# Fitting a nanobody to a PadR family regulator

A leucine in a loop of the target, a PadR family transcriptional regulator, sits where all three CDRs of the starting nanobody meet. We mutate that nanobody and compare each candidate with the parent sequence, the best design so far. All structures and outcomes here are computed, and none has been checked by experiment.

Target sequence: MIEKTQLLKGVLEGAILGIISEKETYGYKLLDKLKQNGFLIGDGSIYPLLLRMEKKELIKGEMRPSSDGPNRKYYSLTEKGEQSLLEFKHFWDSVNKAVKKSIYTKDDDYKNETIS

Starting nanobody: QVQLVESGGGPVEAGGSLRLSCAASGRTSSIEFMAWFRQAPGKEREFLSVLWPSSGSTSIADSVKGRFTMSRDPAKITVYLQMNGLKPEDTAVYYCAAGDGIGIIGDLPPSDFDDWGQGTQVTVSS

Co-folded model of the target and the binder:
Amino acid sequence: MIEKTQLLKGVLEGAILGIISEKETYGYKLLDKLKQNGFLIGDGSIYPLLLRMEKKELIKGEMRPSSDGPNRKYYSLTEKGEQSLLEFKHFWDSVNKAVKKSIYTKDDDYKNETIS
Amino acid sequence: QVQLVESGGGPVEAGGSLRLSCAASGRTSSIEFMAWFRQAPGKEREFLSVLWPSSGSTSIADSVKGRFTMSRDPAKITVYLQMNGLKPEDTAVYYCAAGDGIGIIGDLPPSDFDDWGQGTQVTVSS
């Protein structure tokens, strides 16, 4: 219950892979996309996660200099990252089904929740 | 060791406007986001909006979208809630909260926030 942050860190890796797979991006823009998608997350949480994902070889970063501002580290998926994203999609679907069956009763099902 | 002080509440006529302020002090470098909640009599605290002080980005609850706007003073750790088109149903104690870490914006229980203000009363007369 109180370990929501720890649970969300695992889910966030999958979300980050998904966002980067659509278009390579840099940390600040990635953070904005996560917020748009419904995550409450800040700089103190996102950059350590990106560093860890890079060390796991799921993503790769490329520094791109700017003429008037700070360099930006752009991220793209590695082959391992692409495979991890596919595995995460299957895992997430399976976990969602298993958890819903475990925490909702038949009466909860009658409340017309969207099936996913 | 973050202190939050709300101000700007009070009585207001239906259809009117109020602007709430929340000033943060103490160890404010740990704050990654600030939020407004409200608690009407007999109800649970309701999330209204969240702002990231580093960028000024905001997200606002659907129930008040279009009427309430959250903003910040870029020069200091102060956030505002601009409330327009006030209704008697908006009568509540309004709370400022601050925190860090990770959450889901659509599921922000009060337990996700470390620091809270004392609250400021808003009373909307018909």

Numbering runs sequentially along each chain, and every mutation is in the nanobody. Its F33, W52, I105 and L108 surround that leucine, target L40. Nanobody I102 and I104 lie against the helix carrying target L8, while D107 and D112 form salt bridges with target K4.

## 1. Positions 104 and 108

We change I to L at position 104 and L to I at position 108, both in CDR3. Predicted binding is essentially unchanged, so the parent sequence stays. L104 keeps the contacts with target L8 and F39, while I108 only grazes target L40. Nanobody E32 gains hydrogen bonds to target S45, but I102 loses touch with that serine.

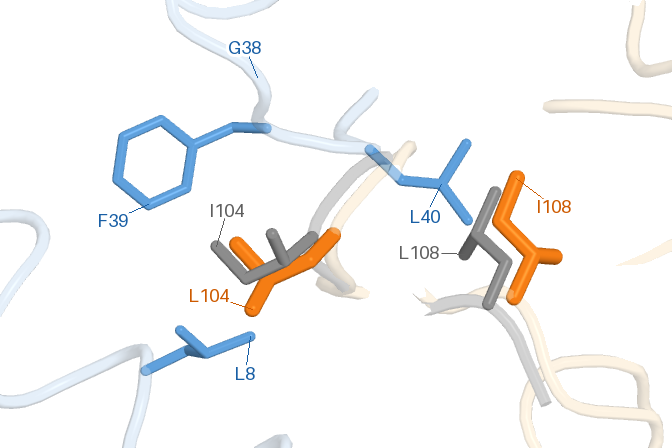
I to L at 104 and L to I at 108 near target L8, F39 and L40, with old side chains gray, new ones orange and target residues blue. Throughout, dashed lines are the polar contacts of just the one model drawn; only those that persist from model to model count as bonds in the text.

## 2. Positions 101, 102 and 112

This candidate combines G to R at position 101, I to S at position 102 and D to N at position 112. It ranks far lower, with no reliable placement on the target. In the parent, I102 nestles among target T5, L8, K9, L12, I41 and S45. Serine would lose much of that nonpolar contact, though the bulky arginine or the missing charge at 112 could also be responsible.

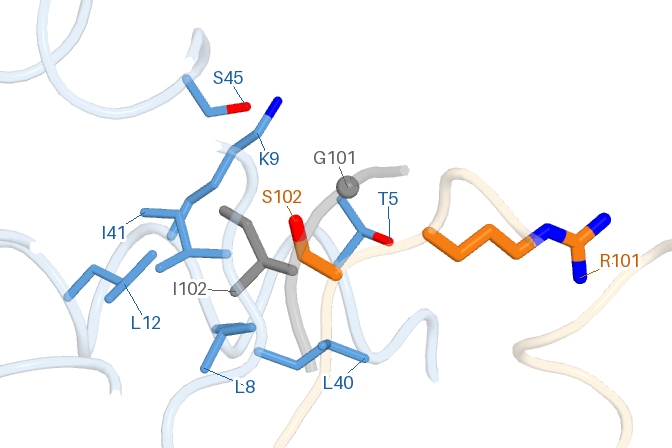
I to S at 102 and G to R at 101, with target L8, K9, L12, L40 and I41.

## 3. Positions 33 and 104

With F to Y at position 33 in CDR1 and I to L at position 104, predicted affinity stays about level. Tyrosine meets target L40 as phenylalanine does, and L104 preserves the contacts with target L8 and F39. Nanobody E32 again gains hydrogen bonds to target S45, but neither mutation is kept.

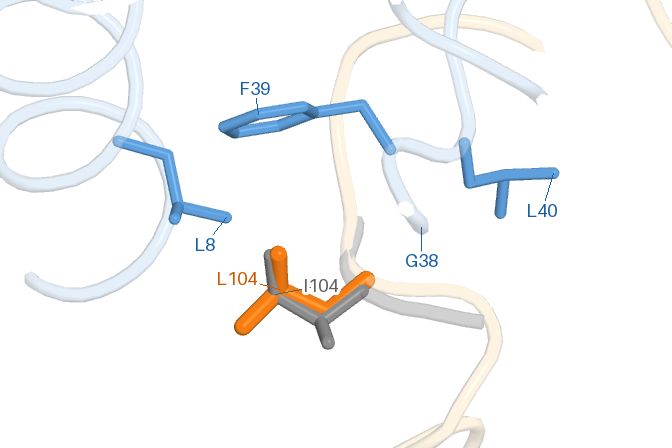
I to L at 104 beside target L8, G38, F39 and L40.

## 4. Position 104

Now I to L at position 104 is made alone, and predicted binding is improved. Both isomers touch target L8 and F39, so the contacts do not explain the gain. Leucine branches farther from the backbone and may fit this hydrophobic patch more comfortably. L104 enters the parent sequence.

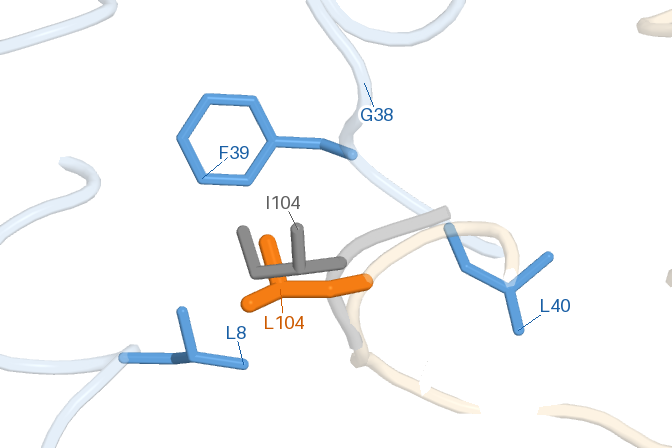
I to L at 104 alone, with target L8, G38, F39 and L40.

## 5. Position 112

The mutation is D to N at position 112, and the modelled interaction gets weaker. In the current parent's structure, D112 rests against target L40, whereas N112 makes no consistent contact. Losing that support may account for the drop, and aspartate stays.

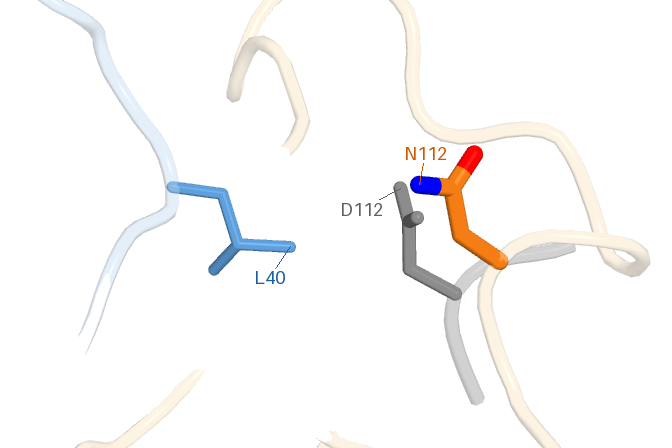
D to N at 112 near target L40.

## 6. Positions 33 and 104

Pairing F to L at position 33 with L to P at position 104 is predicted to impair binding severely. No dependable complex emerges. The first mutation removes an aromatic ring from target L40, and the second constrains the CDR3 backbone beside target L8 and F39. Either could be the cause.

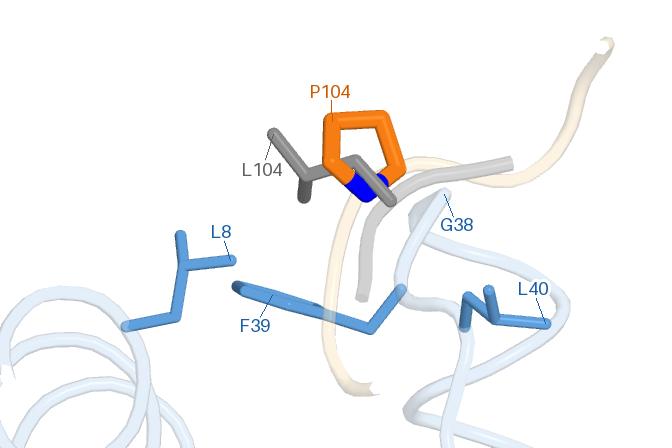
L to P at 104, with target L8, G38, F39 and L40.

## 7. Positions 33, 109 and 112

Next come F to Y at position 33, P to T at position 109 and D to N at position 112. The candidate ranks far lower, and its position on the target is uncertain. In the parent, F33 and D112 contact target L40, and P109 only brushes target K4. Replacing proline may loosen CDR3, but no single mutation can be blamed.

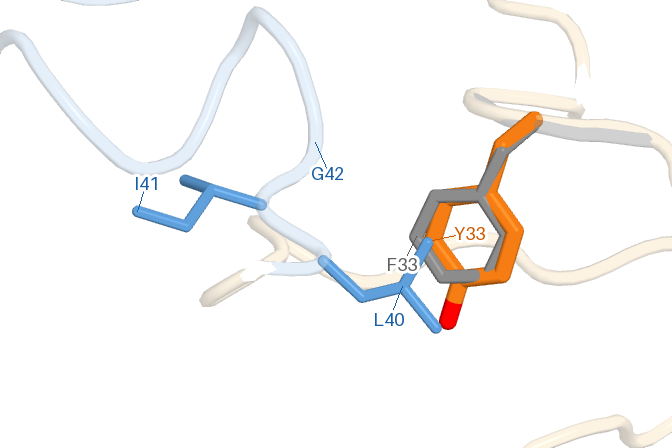
F to Y at 33, laid onto the parent's pose beside target L40, I41 and G42.

## 8. Positions 33 and 108

We make F to Y at position 33 and L to I at position 108. Predicted affinity is higher, and both join the parent sequence. Y33 maintains the ring contact with target L40, while position 108 goes from skimming target K4 to having no regular partner. These contacts offer no clear reason for the gain. Neither mutation helped when paired only with L104, so the combination may matter.

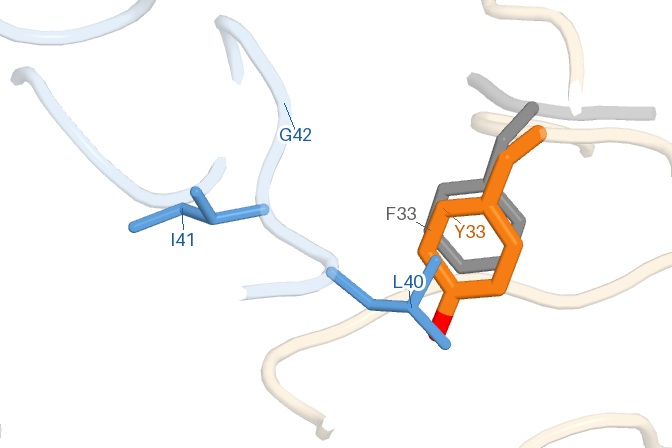
F to Y at 33, with target L40, I41 and G42.

## 9. Positions 106, 109 and 112

Here we change G to A at position 106, P to T at position 109 and D to N at position 112. The modelled interaction gets stronger, and all three are carried forward.

Positions 106 and 109 make no lasting target contact before or after. N112 stays against target L40 but gives up the salt bridge to target K4 that D112 makes in this parent. Elsewhere, nanobody E32 gains a hydrogen bond to the backbone of target G42, I105 reaches target K35, and F113 leaves target L40. CDR3 may be settling differently. Since N112 alone ranked lower in an earlier parent, its effect appears to depend on its neighbors.

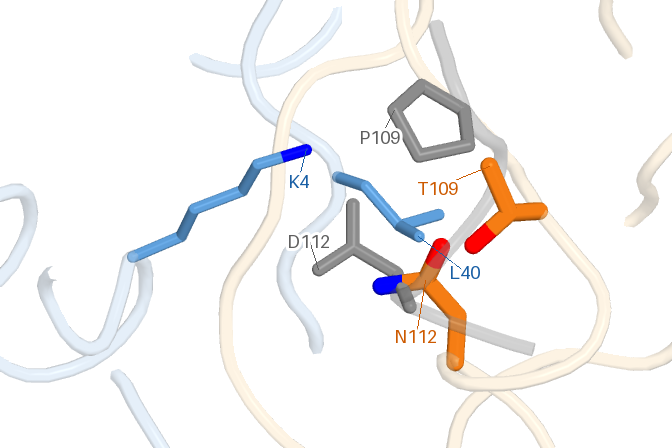
D to N at 112 and P to T at 109, near target K4 and L40.

## 10. Position 50

After V to Y at position 50 in CDR2, predicted binding is greatly reduced. Valine lightly touches target L40, but tyrosine finds no stable contact. Nanobody W52 loses its hydrogen bond to the backbone of target I41, and I108 loses its contact with target L40 in this parent. The larger ring probably displaces its neighbors, and valine stays.

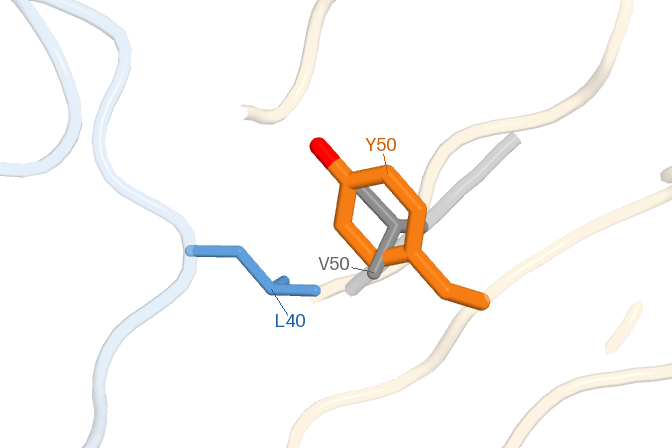
V to Y at 50 near target L40.

## 11. Positions 103 and 104

This candidate carries G to R at position 103 and L to M at position 104. Predicted affinity is much lower. R103 retains the backbone hydrogen bond with target L40, adds contact with that leucine and forms a hydrogen bond to target T5. M104 still meets target L8 and F39. However, nanobody I105 loses target K35, and N112 loses target L40. Crowding at 103 is plausible, but methionine may contribute.

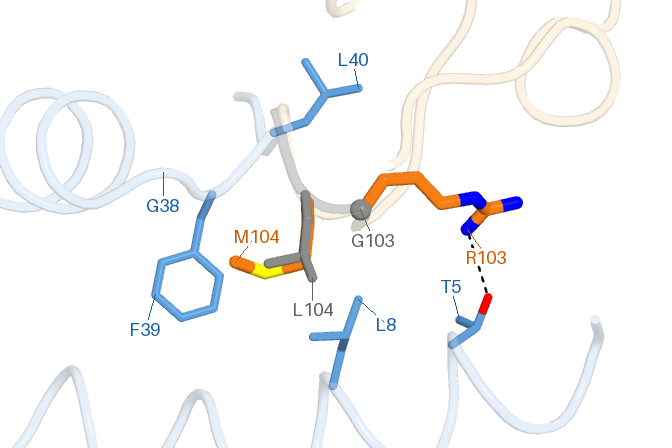
L to M at 104 and G to R at 103, with target T5, L8, F39 and L40.

## 12. Positions 52, 102 and 108

Together, W to Y at position 52, I to T at position 102 and I to G at position 108 rank far lower. The prediction yields no trustworthy binding arrangement. All three shrink side chains at the interface: W52 lies against target K35 and L40, I102 against target L8, K9, L12 and I41, and I108 against target L40. Lost nonpolar surface is a likely cause, though the shares cannot be separated.

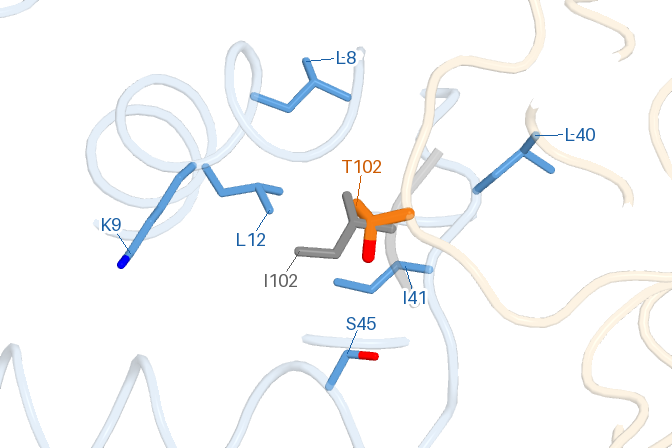
I to T at 102, with target L8, K9, L12 and I41.

## 13. Position 103

Changing G to D at position 103 makes the modelled interaction much weaker. Aspartate keeps the backbone hydrogen bond to target L40 and adds a salt bridge with target K4. Yet nanobody E32 loses its hydrogen bond to target G42, and N112 again leaves target L40. Both charges have now fared poorly here, suggesting that the position needs glycine's small size or backbone freedom.

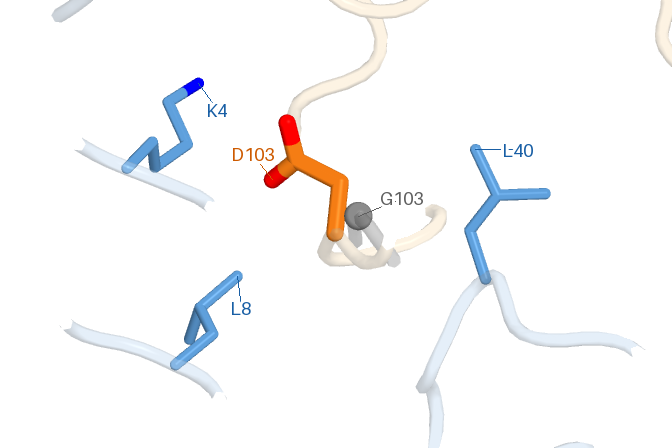
G to D at 103 beside target K4, L8 and L40.

## 14. Position 33

With Y to S at position 33, predicted binding is sharply reduced, and no credible complex forms. Serine keeps a hydroxyl but lacks the ring that covers target L40. Phenylalanine and tyrosine both support the modelled interface, so the ring is probably what matters.

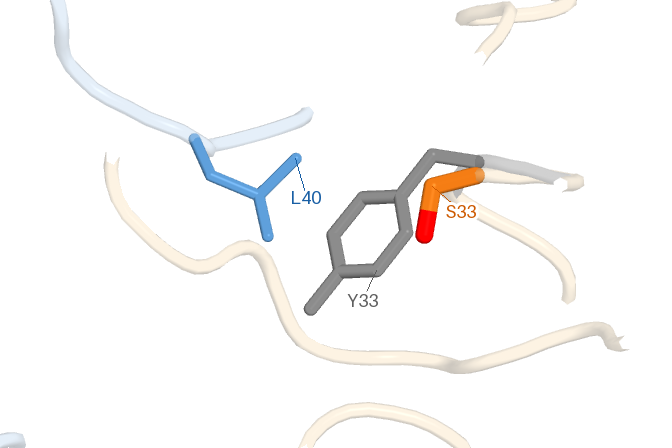
Y to S at 33, laid onto the parent's pose beside target L40.

## 15. Position 104

The mutation L to Y at position 104 is predicted to impair binding substantially. Leucine sits against target L8 and F39, whereas tyrosine makes only glancing contact with target L8, G38 and L40. Its long, rigid ring seems unable to fit the same space, and leucine stays.

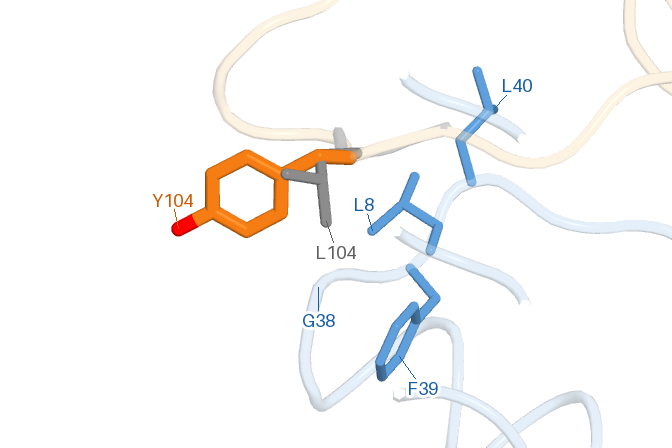
L to Y at 104, with target L8, G38, F39 and L40.

## What the predictions favor

Candidate 9 is the best overall, ranking far higher than the start with a confidently predicted interface. Its new residues are Y33, L104, A106, I108, T109 and N112.

Final nanobody: QVQLVESGGGPVEAGGSLRLSCAASGRTSSIEYMAWFRQAPGKEREFLSVLWPSSGSTSIADSVKGRFTMSRDPAKITVYLQMNGLKPEDTAVYYCAAGDGIGLIADITPSNFDDWGQGTQVTVSS

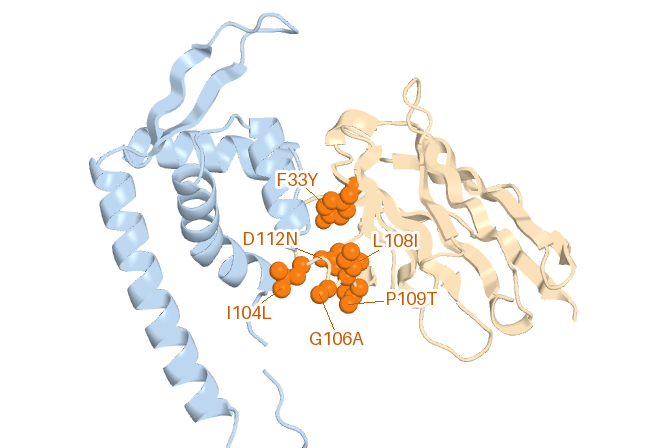
The final complex, with the target pale blue, the nanobody pale orange and side chains that differ from the start as orange spheres.

The predictions favor enclosing target L40 with an aromatic residue at 33, supported by W52, I105, I108 and N112. Leucine at 104 suits target L8 and F39, while I102 covers target L8, K9, L12 and I41, although its role is never tested alone.

Polar contacts mostly follow the target's backbone: nanobody G103 bonds to L40, I105 to G38, W52 to I41, and E32 to G42, G44 and S45. Nanobody D107 supplies the salt bridge to target K4.

The predictions argue against serine at 33, tyrosine at 50 or 104, and charged side chains at 103, even when they add a polar contact. Mutations at 106, 109 and 112 are best judged as a set, since their predicted benefit appears only in combination.